# A nanobody at a mixed polar and hydrophobic site on ParE

The site on ParE, a plasmid stabilization system protein from Verrucomicrobiae, posed a problem of mixed chemistry. Aromatic and aliphatic side chains lay among acidic and basic ones, so a binder had to cover greasy surface without stranding charges away from water. All structures and outcomes here came from computation, and none was measured in an experiment.

Target sequence: MPAKIYPAARERILEVWDYTEKKWGEQQADAYVRELVSEIETVSAQRHRWRPVLDEALKGVYFFRHRHHYVFFRELTKRRLGVISVLHEKMDLPARLREDAGRE

Starting nanobody: EVQLVESGGGLVQPGGSLRLSCAASGFTFSSSDYIGWVRRAPGKGEELVARIGLGDDSTYYADSVKGRFTISADISKNTAYLQMNSLRVEDTAVYYCARGKEGSGGSYLYEIWGQGTLVTVSS

Here is the predicted structure of the unmutated complex.
């Protein structure tokens, strides 16, 4: 089943597209975001790749890495993820993730 | 290929001791690494039990294990350890070794995990 992309995560994906487009152009931005969305669907079926976020306030949140970004998500159903954020590895990950998780 | 391998788990009586080992395979520990021991008890989520920063030897322990467990590492042997003393039935869990990098949310985000070693404390 297709992943649910929560509003905060949708905004983060648009930011990724914008940044990548400014740096490397539209074709690279499109390709990267397609790869990211495709990887989200792949990982939904690969539970062994799920890594827990080890923070009490974020219990039940998992992540995986795609290149320079972390994708944060919850399990909604057996084969469906709810993506709550996508953050670049150089961001203040704890602060930004708590912010995005609070806007669901 | 890149892997952590845990060993030293087993069956032990309450009050006993065990020493867990975690060896890196396909990569080497560096001073920018955090090594953590995470446990998963039946019916419970993951709990970070102990963590050591390899650059500064800083340590963290969960309240549930303070004074009983000691984390250490030997970078030259590419190995981390968890000494577990005064074990209790509630320490029964699968114990995983995990590696995070400084500057990537290292206290929250551990990207390389082992397959785990079972510790059973049976009264």

Numbering runs sequentially along each chain, without an antibody scheme. The binder's CDR3 initially met the target's strand residues F63, R65, Y70 and F72, its R51–D55 loop, and its helical L93 and P94. Binder framework residues E46, L48 and W113 also leaned on that loop. Each step tested one swap against the parent sequence, the best design up to that point.

## CDR3 against the strands and the R51–D55 loop

The run began with E111D. Binder E111, in CDR3, formed a salt bridge with target R65, hydrogen-bonded to Y70 and lay against F63 and Y70, while its backbone bonded to R51. The variant ranked far lower and could not be placed reliably on the target. Since aspartate kept the charge, reach or geometry probably mattered.

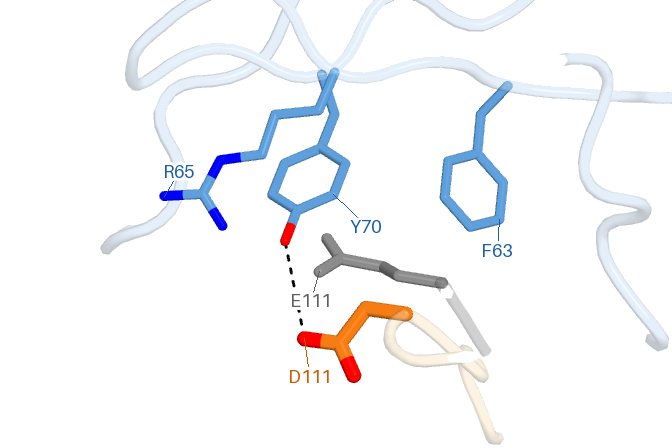
E111D is shown with the old side chain gray, the new one orange, and target F63, R65 and Y70 blue. The close-ups each come from a single predicted structure, whose polar contacts are dashed; only those that persist from model to model count as bonds in the text.

Next door, Y110T replaced a binder tyrosine that rested on target L54. The modelled interaction became much weaker, with no dependable binding arrangement. Threonine was probably too small to cover the leucine as the ring had.

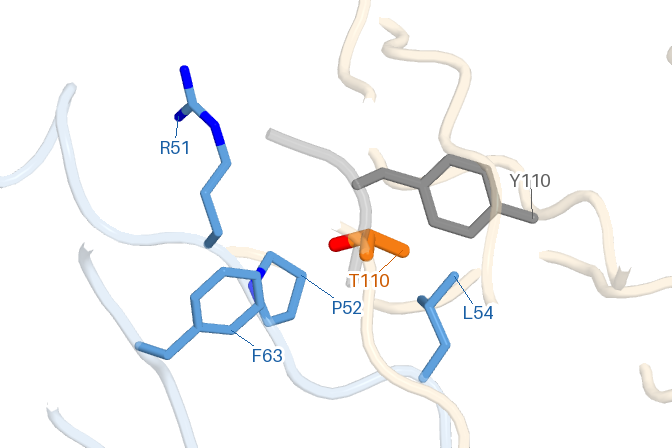
Y110T is shown with target R51, P52, L54 and F63.

E111A removed the binder carboxylate that engaged target R65 and Y70. This was predicted to be damaging, and the binder's placement was uncertain. Losing those polar bonds was a plausible cause, though the contacts did not explain why alanine cost less than aspartate.

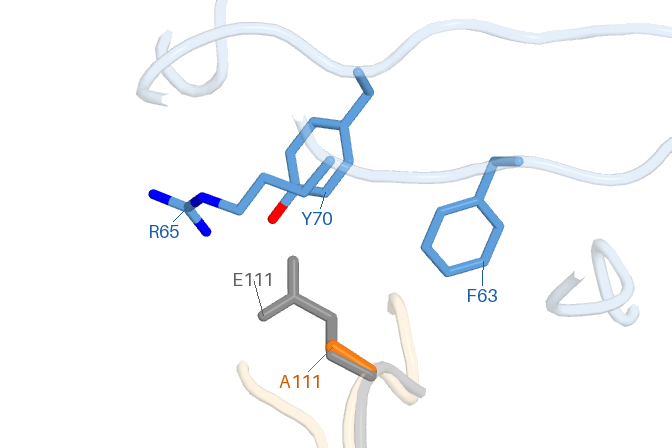
E111A is laid onto the parent's pose beside target F63, R65 and Y70.

## The middle of CDR3 and its neighbours

Y108G stripped away a binder ring that touched target D55 and P94, at a position whose backbone hydrogen-bonded to that of L54. The swap was predicted to be tolerated, without a gain, and was not kept. Glycine only grazed target V53 and L54, suggesting that the ring had contributed little overall.

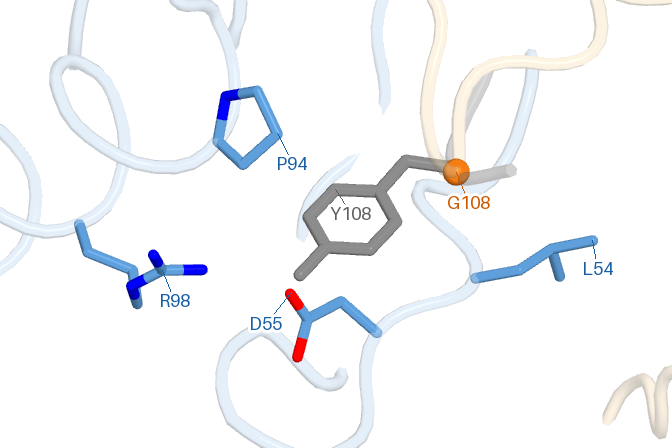
Y108G is shown with target L54, D55, P94 and R98.

S104R lengthened a CDR3 residue that just brushed target E89 and L93. The ranking hardly moved, and the parent sequence stayed. Arginine formed a salt bridge with target E89 but also approached R65, so attraction and repulsion may have cancelled.

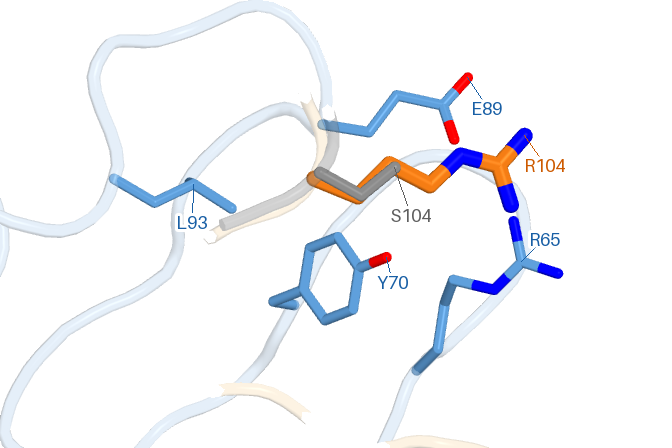
S104R is shown with target R65, Y70, E89 and L93.

E111Y put an aromatic ring where the binder's glutamate met target F63, R65 and Y70. The result was a far poorer predicted binder with no trustworthy pose. Tyrosine could not replace the salt bridge, and its bulk may have fitted badly.

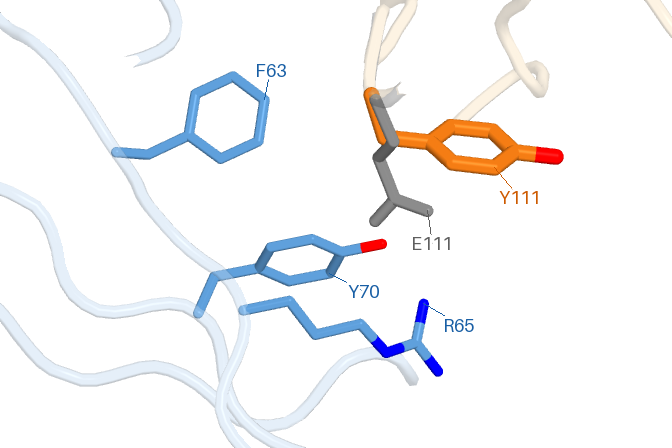
E111Y is overlaid on the parent's pose with target F63, R65 and Y70.

Y108D exchanged the binder ring beside target D55 and P94 for an acid. It ranked about level with the parent sequence and was set aside. The aspartate sat near the like-charged D55 without evident cost, again implying an undemanding position.

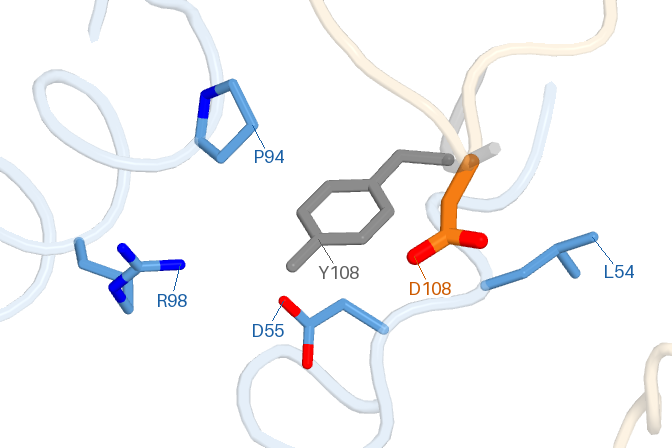
Y108D is shown with target L54, D55, P94 and R98.

## Around target Y70

G103H added a side chain at a CDR3 position with no consistent target contact. The modelled interaction got stronger, and H103 entered the parent sequence. Histidine hydrogen-bonded to target Y70 and the backbone of E89 while nestling against Y70 and L93. Its flat, polar ring probably suited a spot offering both hydrophobic surface and hydrogen-bond partners.

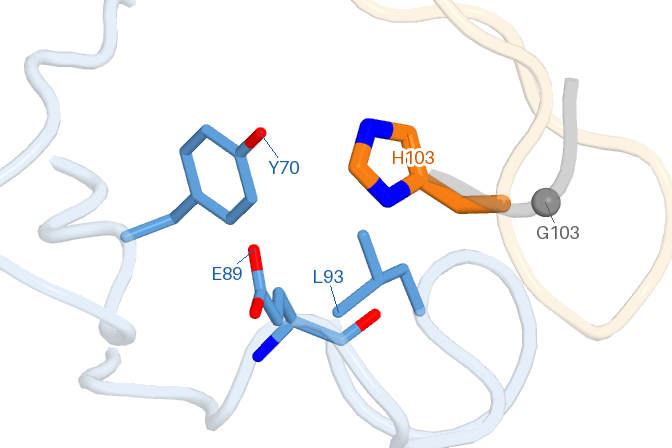
G103H is shown with target Y70, E89 and L93.

In that background, E111W replaced the binder acid paired with target R65 and Y70. It ranked far lower, and no convincing complex emerged. The large, uncharged indole presumably could not reproduce the glutamate's polar network.

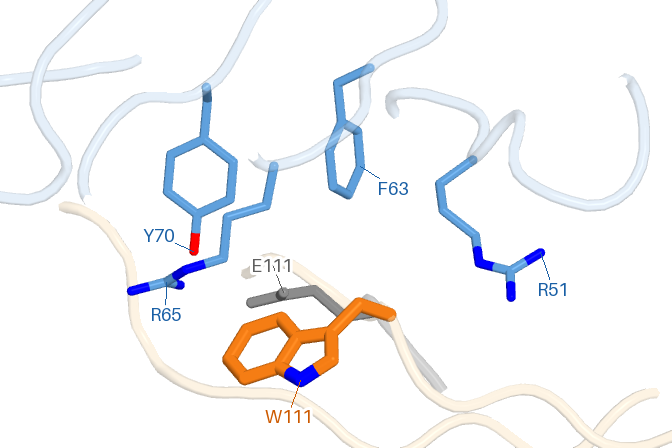
E111W is laid onto the parent's pose near target R51, F63, R65 and Y70.

L109E changed a CDR3 leucine seated among target F63, Y70, F72 and L93. The swap was predicted to be severely damaging and left the binding mode unresolved. A carboxylate in this hydrophobic cluster would probably shed water with little compensation.

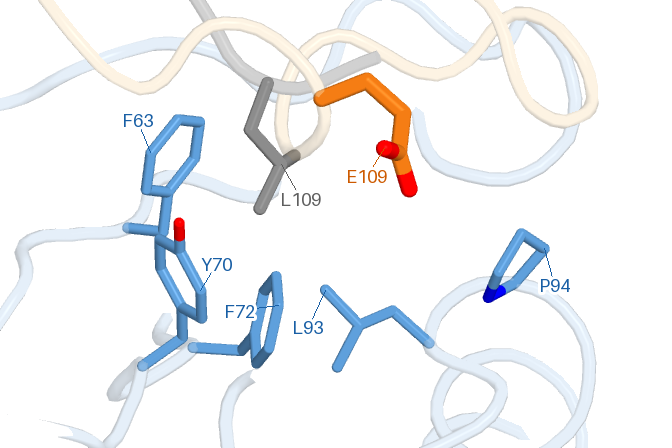
L109E is shown with target F63, Y70, F72, L93 and P94.

E111T put a short, branched side chain in place of the binder glutamate contacting target R51, F63, R65 and Y70. The modelled interaction weakened. The pose shifted, leaving threonine against Y70 alone. Binder H103 picked up target P94, and binder L109 traded target F72 for V53, but these adjustments apparently did not repay the lost polar bonds.

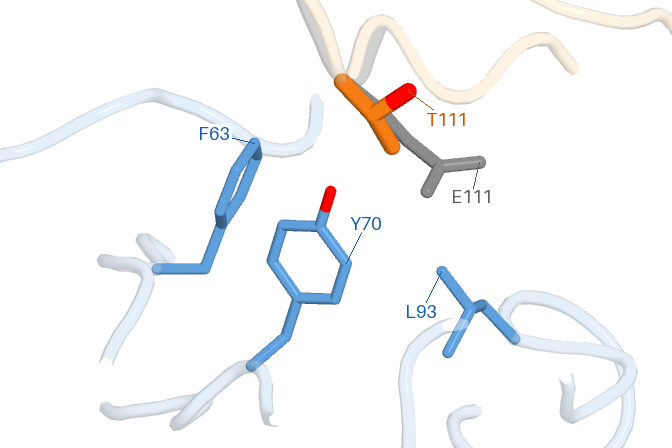
E111T is shown with the old binder laid onto the new pose, near target F63, Y70 and L93.

## The flanking loops and helix

Y110N substituted a small amide for the binder ring on target L54. This made a much poorer predicted binder, whose orientation remained uncertain. As with threonine, the likely loss was broad nonpolar cover for the leucine.

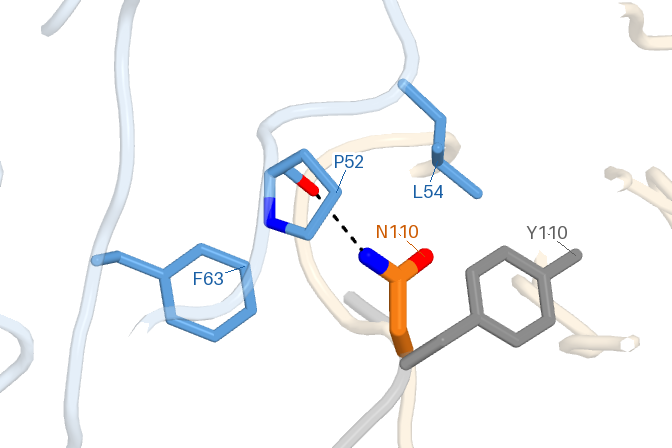
Y110N is shown with target P52, L54 and F63.

S104R was then tried with H103 present, where the binder's serine hydrogen-bonded to the backbone of target K90. It ranked higher and was carried forward. Arginine now lay along target M91 and D92 instead of near E89 and R65. The two backgrounds differed only at 103, so histidine may have occupied the space by E89 and steered arginine to a more useful surface.

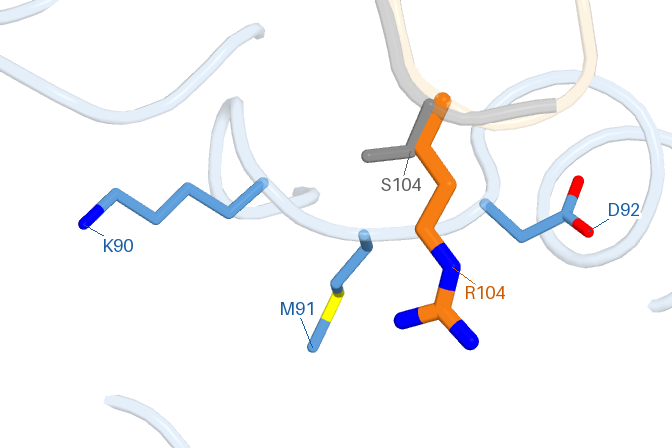
S104R is shown with target K90, M91 and D92.

E111M placed a flexible, neutral chain where the binder's glutamate lay across target F63 and bonded to R65 and Y70. The modelled interaction weakened sharply, and no pose could be trusted. Similar length without the carboxylate appeared insufficient.

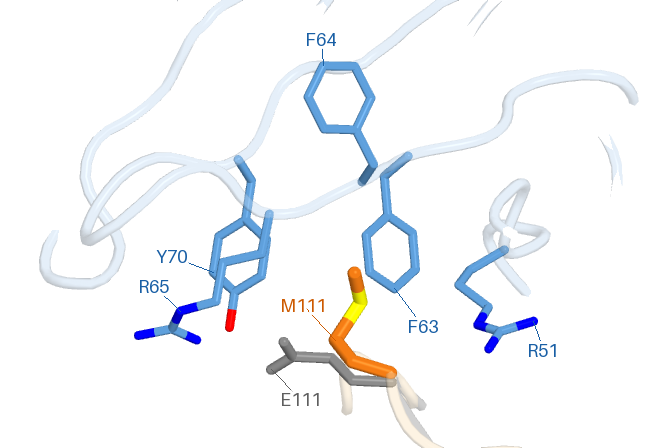
E111M is overlaid on the parent's pose with target R51, F63, F64, R65 and Y70.

S107L enlarged a CDR3 serine that touched target P94. It was predicted to be highly advantageous and joined the parent sequence. Leucine spanned target V53 and D55 in the loop and L93 and P94 in the helix. Binder L109 exchanged target L93 for V53, and framework W113 gained target L54. Burying hydrophobic surface between loop and helix probably drove the improvement.

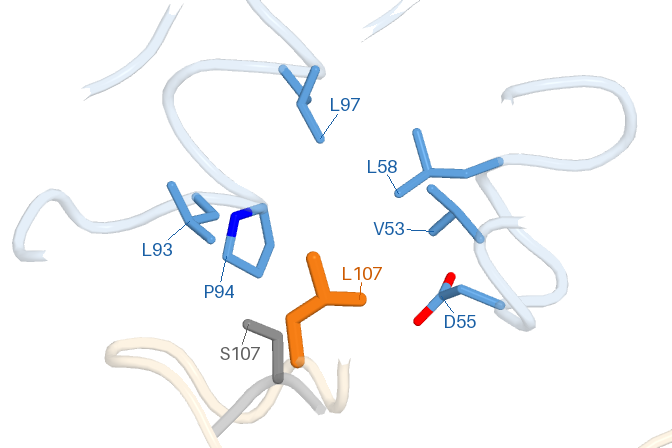
S107L is shown with target V53, D55, L58, L93, P94 and L97.

E111K reversed the binder charge facing target R65 and Y70. The variant ranked far lower. Lysine kept the backbone bond to target R51 and the contact with F63, but lost Y70 and brought positive charge near R65. Binder R104 also left target M91 and D92. Turning a salt bridge into repulsion was the likeliest cause.

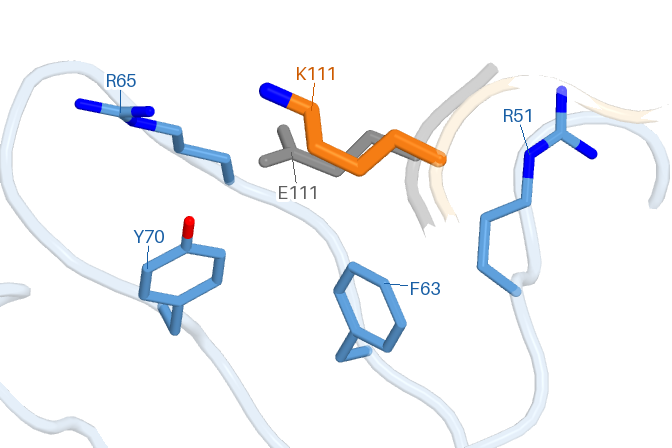
E111K is shown with target R51, F63, R65 and Y70.

G105Y added a ring to a CDR3 glycine that skimmed target D92 and P94. It gave a poorer predicted binder and was dropped. Tyrosine settled against both residues, but binder R104 lost target M91 and binder L107 lost target V53. Extra bulk, or the loss of glycine's backbone freedom, may have disturbed these neighbours.

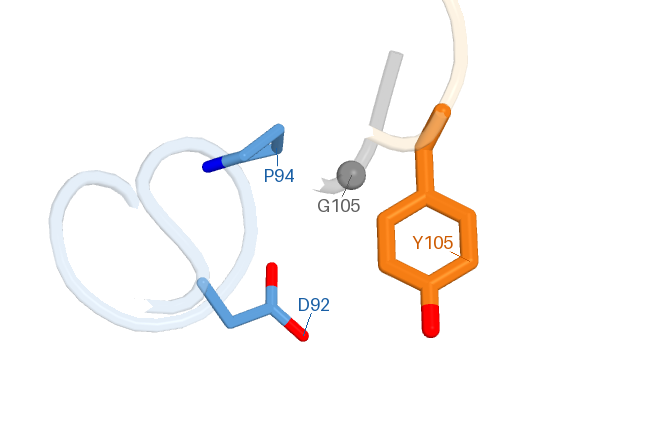
G105Y is shown with target D92 and P94.

## The whole interface

The best design carried G103H, S104R and S107L. It ranked far higher than the start, and its interface was predicted with confidence.

Final nanobody: EVQLVESGGGLVQPGGSLRLSCAASGFTFSSSDYIGWVRRAPGKGEELVARIGLGDDSTYYADSVKGRFTISADISKNTAYLQMNSLRVEDTAVYYCARGKEHRGGLYLYEIWGQGTLVTVSS

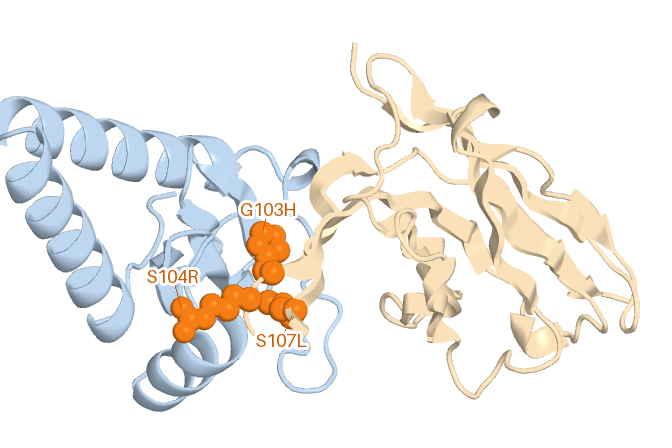
The final complex is shown with the target pale blue, the binder pale orange, and side chains differing from the start as orange spheres.

The predictions favored a CDR3 with a precise polar anchor beside a hydrophobic core. The anchor was binder E111, paired with target R65 and Y70, and every replacement tried ranked lower, even aspartate. The core comprised binder L109 on the target's aromatic cluster, the Y110 ring over target L54, and L107 between the target's loop and helix. Binder framework residues V38, E46, L48 and W113 also met the R51–D55 loop, although their contribution was untested.

At the edge, the models preferred a hydrogen-bonding histidine at binder position 103 and, in its presence, arginine at 104, while 108 accepted glycine or aspartate in the starting background. They argued against altering E111, burying an acid at 109, putting small polar residues at 110, or replacing G105 with a bulky ring.